The target is a DUF2267 domain-containing protein from Alphaproteobacteria.

Target sequence: MTVPPEYLRASKDFEALLVDVRDTCMLSSVNQAYHTLRAVLHVFRDHVSVADALTFAGVLPAVPRAIFVEGWRPSGTPAPFPSCAALTREVKAIRPDHNLAPPSAISDVSAALRRAVEPQAFERVLSSLPPAARAFWAVEEGTARGTGGQIYIEGAQE

Starting minibinder sequence: MSKKEKKVKKELKKKIRKLLKKKGFIDFKAQLSLEEFAEKKGLSEEEFAKVFNAAYSEVKAEN

A model of the two together, with the target as the first chain:
């Protein structure tokens, strides 16, 4: 029995994801892309239950999945999802000396992740989450294959 | 609903119609843009949520 292919190619897949995030966010380095990706993932995990966070993380490639849980000290009750503007401010506030996330960071990372993950699997996972969590990852059709519809009315005021 | 909220609702309906006609849904980036528009018009997050939901429902009812 050999190491499963997902783990054998994990670092190569991670580098490709960082290049995609760098280019989509118009950042100057993959290190900046890493900090942006990390910030978006960590903001998302702070607004969902541990169970929902783990369900979402399960669809991620191996290295982003590890980053998702890195250093996590979950509270018992997650803060409700605030506005998109507030979420964007939260992303930009994480390690602001290193994290140069653009205002579009959440949308850009979502598009890059959707390109890196099997589309039907990604949509199935999002369909199992609360509407606000699903809305966090909604992107314009032309930027990612297999995007799900946005259910913003359900997620706007949970 | 205040006069300010009614005026913003009118503008939001125009923007929502364009987004739904062009794309069929409102993604995160578009929602952020609508929030920024309302903030510049002086609406709080709670006021925006109320006005947006009314505007969206009214646009959906047009079809």
């Amino acid at each position: 029995m050999t190491v499963p292919p997902e783990y054998l190619r994990a670092s190569k897949d991670f580098e490709a994801l960082l290049v995609d995030v760098r280019d989509t966010c118009m950042l100057s380095s993959v290190n900046q892309a890493y900090h942006t990706l990390r910030a978006v993932l960590h903001v998302f995990r702070d607004h969902v239950s541990v169970a929902d966070a783990l369900t979402f993380a399960g669809v991620l490639p191996a290295v982003p999945r590890a980053i998702f849980v890195e250093g996590w000290r979950p509270s018992g009750t997650p803060a409700p999802f605030p506005s998109c503007a507030a979420l964007t401010r939260e992303v930009k506030a994480i390690r602001p000396d290193h994290n140069l996330a653009p205002p579009s960071a959440i949308s850009d990372v979502s598009a890059a992740l959707r390109r890196a993950v099997e589309p039907q699997a990604f949509e199935r996972v999002l369909s199992s989450l609360p509407p606000a969590a699903r809305a966090f990852w909604a992107v314009e059709e032309g930027t990612a294959r297999g995007t799900g519809g946005q259910i913003y009315i359900e997620g706007a005021q949970e | 609903m205040s006069k300010k909220e009614k005026k913003v609702k009118k503008e939001l309906k125009k923007k929502i119609r364009k987004l739904l006609k062009k794309k069929g849904f409102i993604d995160f980036k578009a929602q952020l843009s609508l929030e920024e528009f309302a903030e510049k018009k002086g609406l709080s997050e709670e006021e925006f949520a109320k006005v947006f939901n009314a505007a969206y429902s009214e646009v959906k009812a047009e079809n």

All structures and binding outcomes here are computed predictions, with no experimental measurements behind them.

## Variant 1: positions 23 and 26

The starting binder is our baseline, and the edits to it are p.Lys23Glu + p.Ile26Ala. Lys23, in helix 1, packs against target Glu140 and forms a salt bridge with it, while the loop residue Ile26 grazes target Gln150.

Predicted affinity after these edits stands below that of the baseline. No reliable binding pose emerges. Putting an acid beside Glu140 plausibly turns attraction into repulsion, though the alanine may contribute too. The baseline stays.

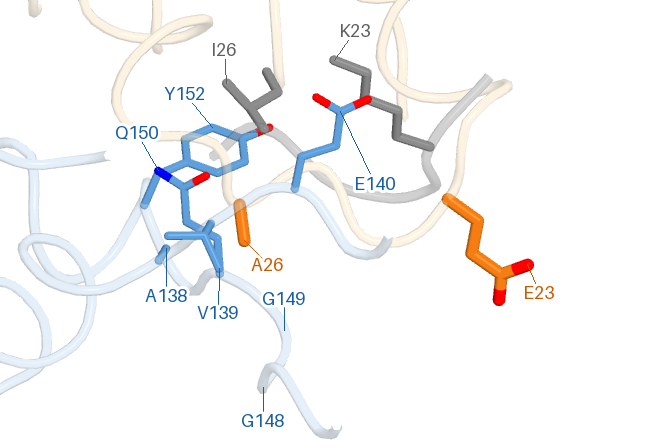
Close-up of p.Lys23Glu + p.Ile26Ala near target Glu140 and Gln150, with old side chains gray, new ones orange and target residues blue. These views use one predicted model apiece and draw its polar contacts as dashes; some don't hold up in repeat predictions, and the text doesn't count them.

## Variant 2: positions 31, 35 and 49

Next is p.Gln31His + p.Glu35Trp + p.Ala49Thr. In helix 2, Gln31 touches target Cys84, and Glu35 lies against target Ser83 and Cys84, hydrogen bonding to the backbone of Cys84 and Ala85. Ala49, in helix 3, contacts target Gln157.

The edits render the binder much less sticky toward the target in the model, and its placement becomes uncertain. One suspect is tryptophan, which cannot accept backbone hydrogen bonds as a carboxylate does. We keep the baseline.

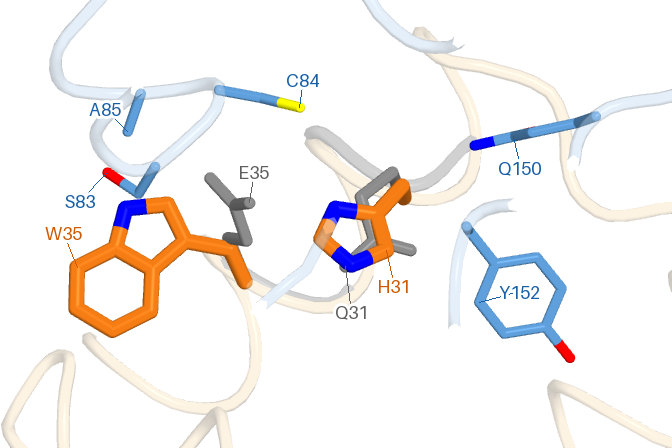
The edits p.Gln31His + p.Glu35Trp beside target Ser83, Cys84 and Ala85.

## Variant 3: positions 25, 27 and 56

Consider p.Phe25Trp + p.Asp27Glu + p.Tyr56Phe. The binder's loop residues Phe25 and Asp27 rest on target Val139 and Glu140. Asp27 hydrogen bonds to the Glu140 backbone despite their like charges. Tyr56, in helix 3, touches target Ile153.

This variant looks, by prediction, like a far worse binder than the baseline, and is discarded. Its contacts cannot be assigned confidently. Both loop residues grow while the negative charge remains, which may spoil the fit.

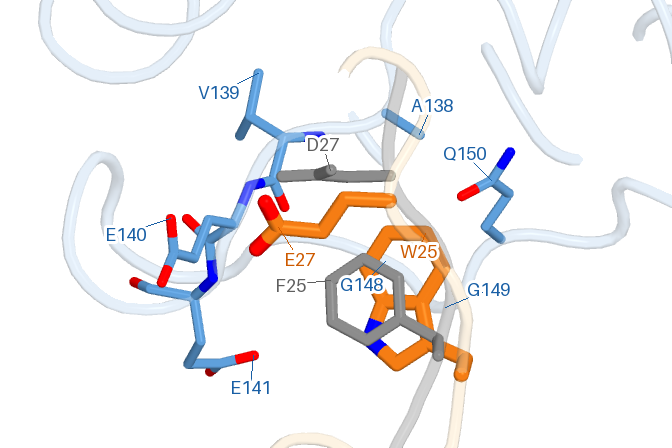
The edits p.Phe25Trp + p.Asp27Glu near target Val139 and Glu140.

## Variant 4: positions 27 and 52

In p.Asp27Val + p.Phe52Trp, the binder exchanges its hydrogen bond donor or acceptor options at 27, next to target Glu140, for a nonpolar side chain. Phe52, in helix 3, only brushes target Tyr152.

The pair probably impairs binding severely, so the baseline stands. No dependable pose is found. Valine removes the like charge but offers no side-chain hydrogen bond, and the larger tryptophan could disturb the binder's own packing.

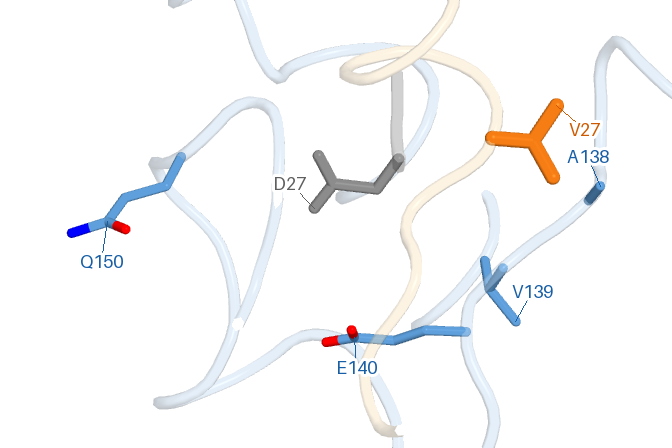
The edit p.Asp27Val beside target Val139 and Glu140.

## Variant 5: positions 32 and 45

Now take p.Leu32Phe + p.Glu45Ser. Leu32, in helix 2, sits against target Cys84 and Ala85. Glu45, in helix 3, hydrogen bonds to target Ser83 and forms a salt bridge with target Arg89.

When you put these edits into the binder, predicted affinity falls sharply and the pose is unresolved. Serine is uncharged and probably too short to replace Glu45, while phenylalanine may crowd the target. Neither is kept.

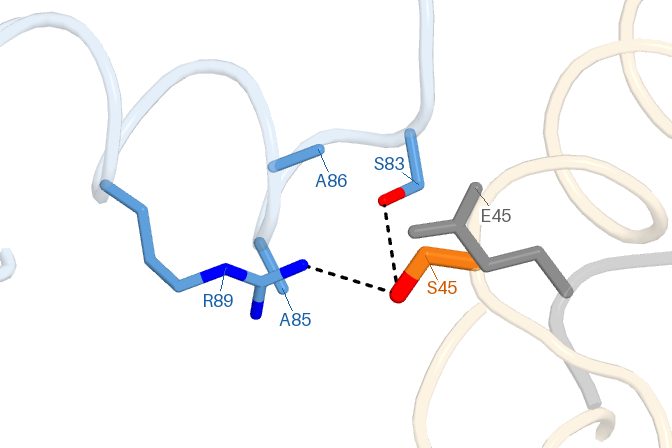
The edit p.Glu45Ser near target Ser83 and Arg89.

## Variant 6: positions 35 and 47

The edits are p.Glu35Ala + p.Glu47Gln. Binder Glu35 engages the target backbone at Cys84 and Ala85, whereas Glu47, in helix 3, has no lasting target contact.

Computed affinity stands far below that of the baseline, which we retain. The binder finds no clear position. Glu35 is the likelier cause: backbone NH groups at the start of a helix often welcome a carboxylate, and alanine offers them nothing.

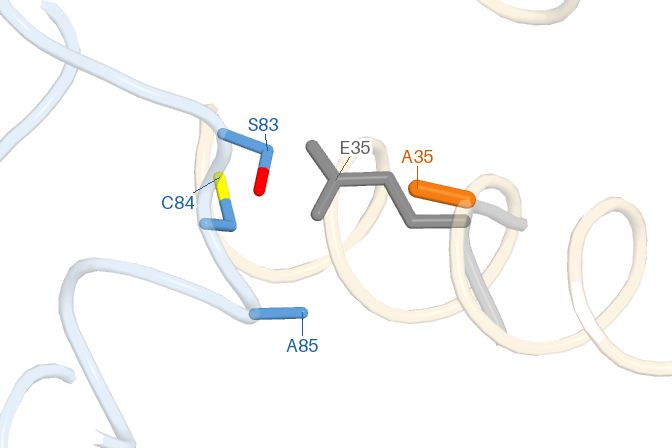
The edit p.Glu35Ala beside target Ser83, Cys84 and Ala85.

## Variant 7: positions 35 and 52

With p.Glu35Lys + p.Phe52Asp, the binder reverses the charge facing target Ser83 and Cys84 and replaces the ring that skims target Tyr152.

The changes are predicted to render it much less sticky, and no trustworthy complex results. Lysine cannot accept the hydrogen bonds that Glu35 does, and trading an aromatic ring for a charge may destabilize the binder. The baseline is unchanged.

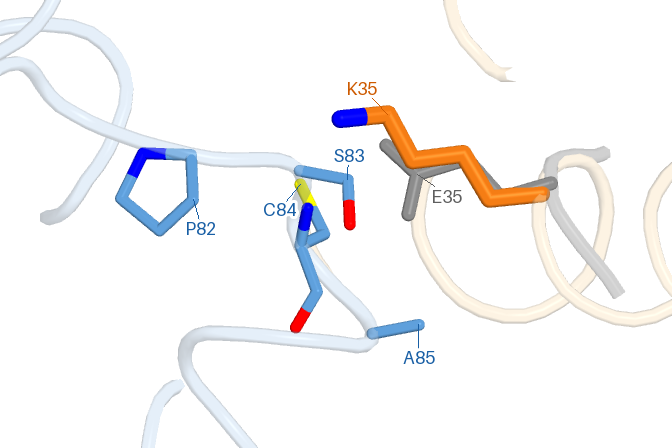
The edit p.Glu35Lys near target Pro82, Ser83, Cys84 and Ala85.

## Variant 8: positions 25, 26, 29 and 35

This variant carries p.Phe25Leu + p.Ile26Ser + p.Lys29Glu + p.Glu35Ser. Binder Phe25 covers target Val139 and Glu140, and Glu35 bonds to the target backbone. Ile26 and Lys29, the latter in helix 2, lightly touch target Gln150 and Ser107, respectively.

It looks like a much worse binder in the prediction, lacks a settled pose and is dropped. Serine may not reach as far as Glu35, but the four edits cannot be judged separately.

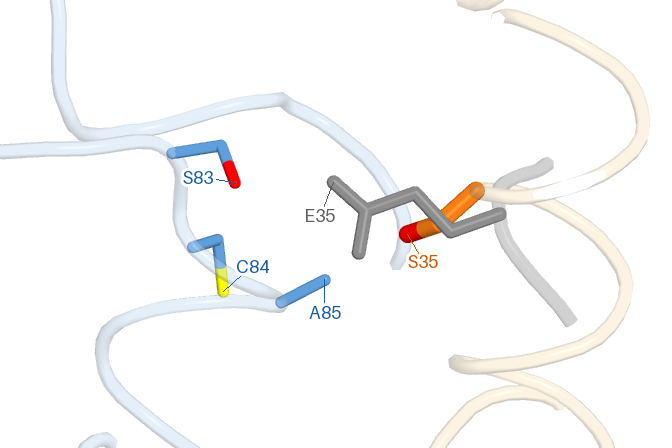
The edit p.Glu35Ser facing target Ser83, Cys84 and Ala85.

## Variant 9: positions 27, 28, 45 and 49

Here we have p.Asp27Glu + p.Phe28Glu + p.Glu45Lys + p.Ala49Asp. Binder Phe28, in helix 2, nestles among target Cys84, Leu87, Ile106 and Phe136, with a backbone hydrogen bond to target Ala138. Asp27, Glu45 and Ala49 meet target Glu140, Arg89 and Gln157, respectively.

The set probably impairs binding greatly and is rejected. The docking is uncertain, but burying a carboxylate in a hydrophobic pocket is costly, and Lys45 would be expected to repel Arg89.

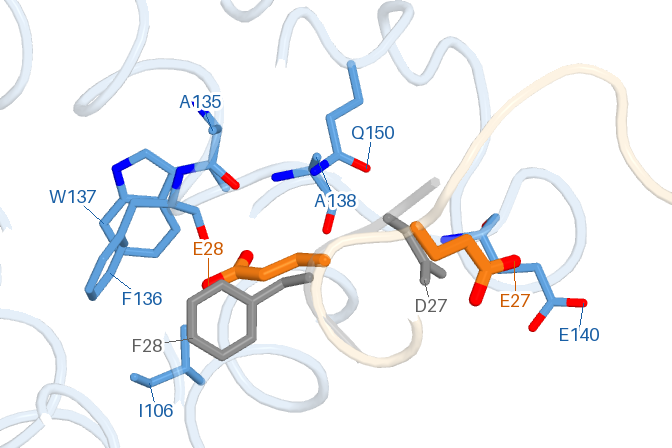
The edits p.Asp27Glu + p.Phe28Glu near target Ile106, Phe136, Ala138 and Glu140.

## Variant 10: positions 27, 32 and 52

In p.Asp27Lys + p.Leu32Ile + p.Phe52Tyr, the outgoing residues contact target Val139 and Glu140 (Asp27), Cys84 and Ala85 (Leu32) and, faintly, Tyr152 (Phe52).

When you make these edits, modelled affinity falls steeply and no convincing pose remains. Offering Glu140 an opposite charge is not enough in this combination. Lysine may be too long, or the other edits may disrupt packing. We stay with the baseline.

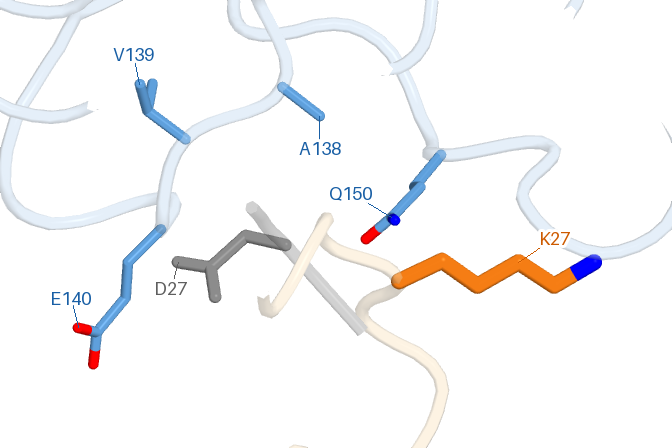
The edit p.Asp27Lys beside target Val139 and Glu140.

## Variant 11: positions 27 and 31

Next comes p.Asp27Ser + p.Gln31Met. Binder Asp27 holds its negative charge close to target Glu140, and Gln31 leans on target Cys84.

Predicted affinity stands far above that of the baseline, and this variant becomes the new baseline.

Ser27 still packs on Val139 and Glu140 and hydrogen bonds to Glu140, now without the like charge. Met31 touches Cys84 and adds target Tyr152, while binder Lys23 stops packing on Glu140. Unlike glutamate, valine or lysine, serine is both small and polar, which may suit this site. Methionine could share the credit.

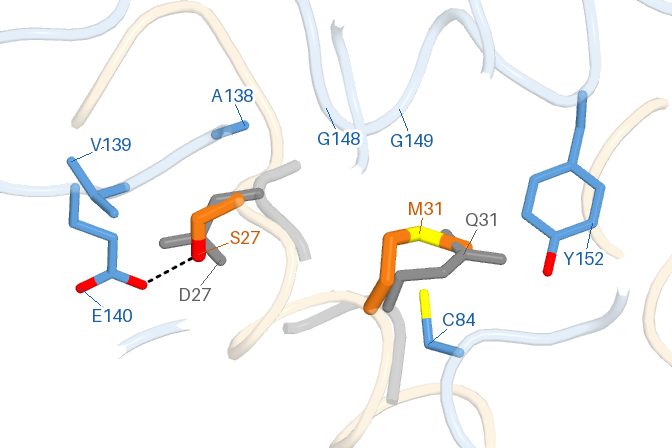
The edits p.Asp27Ser + p.Gln31Met with target Cys84, Val139, Glu140 and Tyr152.

## Variant 12: positions 22, 29, 32 and 60

The edits are p.Lys22Glu + p.Lys29Glu + p.Leu32Gly + p.Lys60Asp. Binder Lys22 (helix 1) and Lys60 (helix 3) make no persistent target contact. Lys29 grazes target Ser107, and Leu32 rests on target Cys84 and Ala85.

Together they render the binder stickier in the model, and all are carried forward.

The pose shifts. Glu29 hydrogen bonds to Ser107, although it lies near the like-charged target Glu140, and Asp60 forms a salt bridge with target Arg134. Gly32 scarcely touches Cys84, and Glu22 stays uninvolved.

Elsewhere, Lys23 pairs with Glu140, Phe28 adds a backbone hydrogen bond to target Ala135, and Phe52 packs on target Pro131. Phe25 loosens from target Val139, Met31 leaves target Tyr152, and Glu35 loses its bond to Ala85. The new polar contacts plausibly outweigh these losses, and glycine may make room for the shift. Since p.Lys29Glu also appears in variant 8, it is no guarantee by itself.

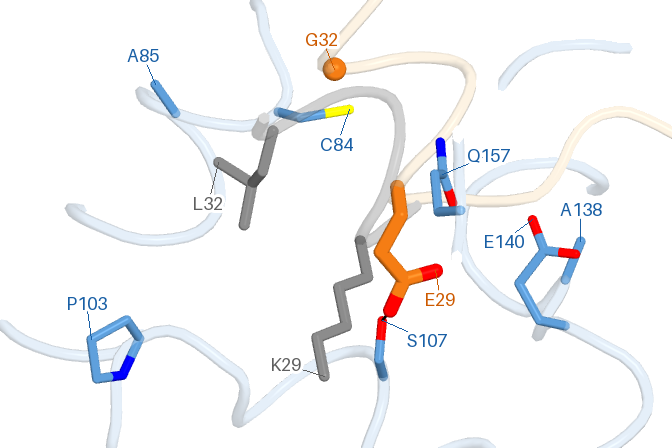
The edits p.Lys29Glu + p.Leu32Gly near target Cys84, Ala85, Ser107 and Glu140.

## Variant 13: positions 28, 31, 35 and 60

Consider p.Phe28Gln + p.Met31Phe + p.Glu35Ser + p.Asp60Lys. Binder Phe28 fills the target's hydrophobic pocket, Met31 and Glu35 contact target Cys84, and Asp60 pairs with target Arg134.

This variant is predicted to be a far worse binder than the baseline, with no definite pose. A polar amide in the pocket, a shortened residue 35 and a lysine facing arginine could each be responsible. It is set aside.

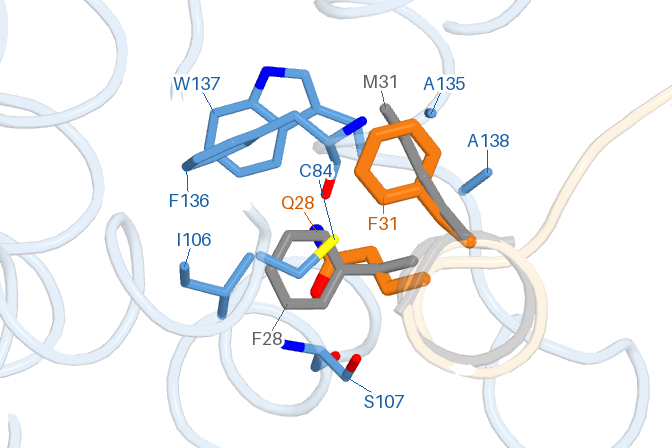
The edits p.Phe28Gln + p.Met31Phe near target Cys84, Ile106 and Phe136.

## Variant 14: positions 35 and 45

In p.Glu35Ile + p.Glu45Met, both binder glutamates lie against target Ser83. Glu45 hydrogen bonds to it, and Glu35 bonds to the backbone of target Cys84.

The pair probably impairs binding badly, and the complex cannot be modelled with confidence. Hydrophobic side chains seem poor substitutes where the target offers hydrogen bond donors. The baseline holds.

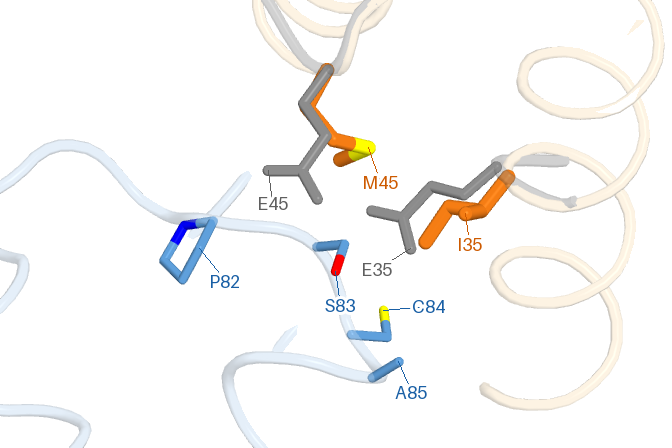
The edits p.Glu35Ile + p.Glu45Met beside target Ser83 and Cys84.

## Variant 15: positions 25 and 27

The binder's loop receives p.Phe25Met + p.Ser27Pro. Phe25 now only skims target Ala138 and Val139, while Ser27 packs on Val139 and hydrogen bonds to target Glu140.

When you introduce these edits, expected affinity drops heavily and the pose becomes unreliable. Proline has neither a hydroxyl nor a backbone NH and restricts the loop, making it the likelier cause. Both edits are discarded.

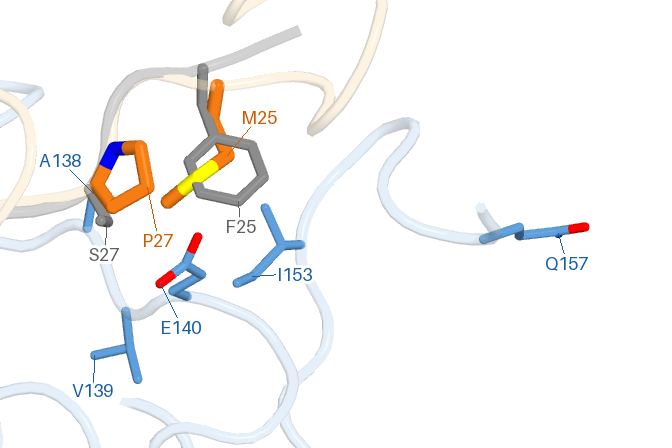
The edits p.Phe25Met + p.Ser27Pro near target Ala138, Val139 and Glu140.

## Variant 16: positions 28, 45, 52 and 60

Now take p.Phe28Tyr + p.Glu45Tyr + p.Phe52Tyr + p.Asp60Ser. Binder Phe28 occupies the pocket by target Leu87 and Ile106. Glu45, Phe52 and Asp60 engage target Ser83, Pro131 and Arg134, respectively.

Computed affinity stands far below that of the baseline, and no firm pose appears. The pocket may not tolerate even an added hydroxyl, but two acidic contacts are removed at the same time. The baseline remains.

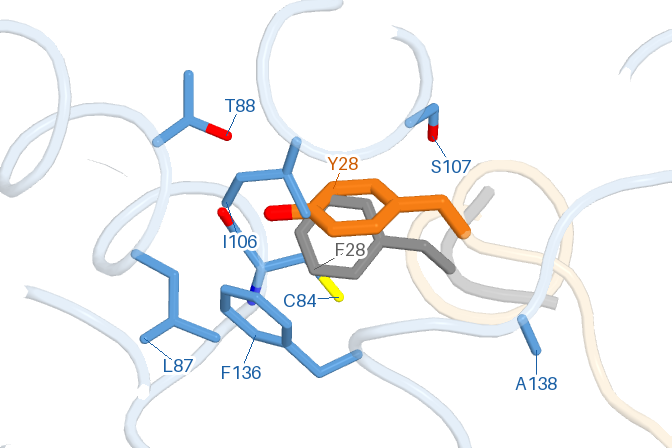
The edit p.Phe28Tyr among target Cys84, Leu87, Ile106 and Phe136.

## Variant 17: positions 30, 33 and 56

The edits are p.Ala30Tyr + p.Ser33Thr + p.Tyr56Ile. In helix 2, Ala30 brushes target Glu140 and Ser33 has no regular target contact. Tyr56 lies across target Pro131 and Arg134.

They render the binder much less sticky by prediction and are not kept.

Tyr30 and Thr33 add no contacts, and Ile56 retains Pro131 but loses Arg134. The pose shifts, taking Phe52 off Pro131. Glu35 stops packing on target Cys84 but bonds to target Ser83 and Ala85, while Glu45 trades its Ser83 hydrogen bond for a salt bridge with target Arg89. Weaker aromatic packing by helix 3 may outweigh these polar gains.

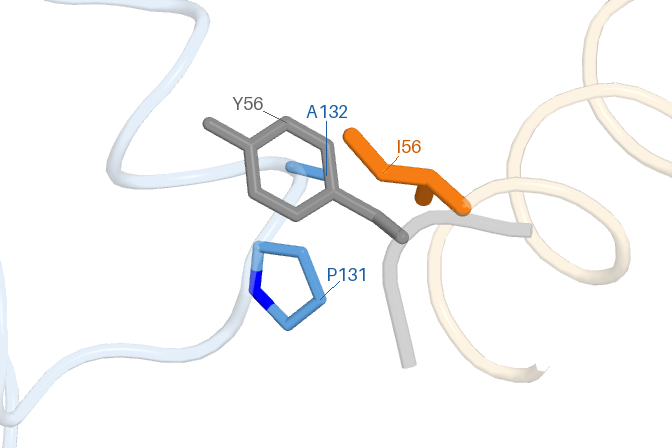
The edit p.Tyr56Ile beside target Pro131 and Ala132.

## Variant 18: positions 31, 37 and 54

Here the edits are p.Met31Lys + p.Phe37Trp + p.Ala54Glu. Binder Met31 packs on target Cys84. Phe37 (helix 2) and Ala54 (helix 3) have no consistent target contact.

The variant looks like a better binder than the baseline in the prediction, and replaces it.

Lys31 keeps the Cys84 contact, presumably through its aliphatic stem. Trp37 and Glu54 remain off the interface, while Phe52 gains packing on target Ala135. The contacts explain little of the improvement, which may arise within the binder itself.

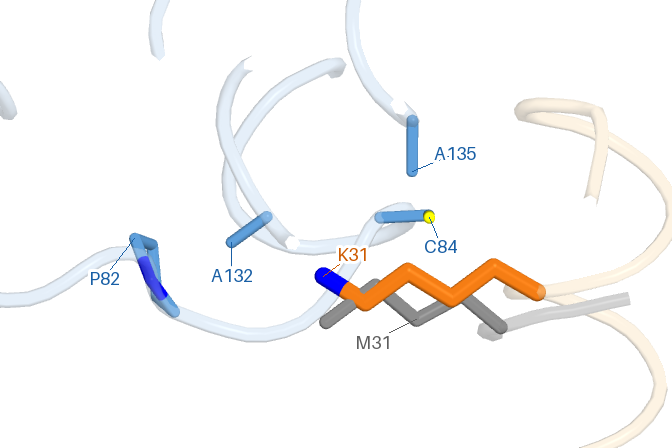
The edit p.Met31Lys near target Pro82, Cys84, Ala132 and Ala135.

## The final design and what the target wants

Variant 18, which builds on variants 11 and 12, is the best overall. It has a confidently modelled interface and is predicted to bind far better than the starting design.

Final sequence: MSKKEKKVKKELKKKIRKLLKEKGFISFEAKGSLEEWAEKKGLSEEEFAKVFNEAYSEVDAEN

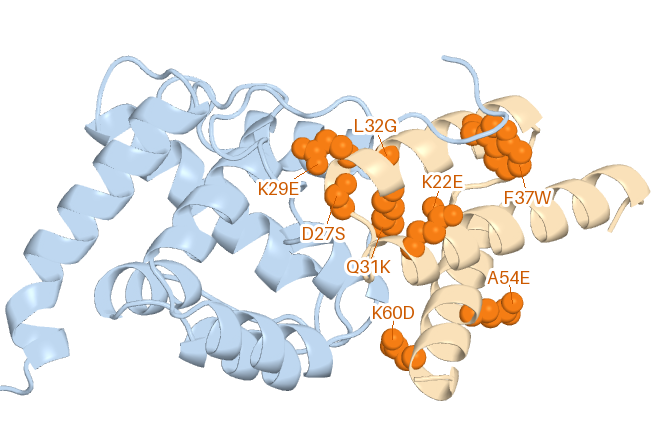
The final complex, with the target pale blue, the binder pale orange and side chains that differ from the start as orange spheres.

The predictions favor a hydrophobic anchor surrounded by well-placed polar contacts, although edits always come in groups, so each preference is an inference. Binder Phe28 fills the pocket of target Cys84, Leu87, Ile106 and Phe136, and its backbone bonds to target Ala135 and Ala138. Binder Phe52 and Tyr56 lay aromatic rings against target Pro131, Arg134 and Ala135.

Acidic side chains are favored at binder positions 35 and 45, for target Ser83 and the Cys84 backbone. The improved designs also use Glu29 for target Ser107 and Asp60 for target Arg134. Beside target Glu140, the predictions favor a small hydroxyl at binder position 27 and a positive charge at 23. Near target Cys84, a long, flexible methionine or lysine suits position 31, and position 32 can be as small as glycine.

The predictions argue against polar groups at binder position 28, replacing Glu35 or Glu45, and long, nonpolar or rigid residues at 27. They also discourage rings at 31, extra bulk at 32, and changing the aromatics at 25, 52 and 56.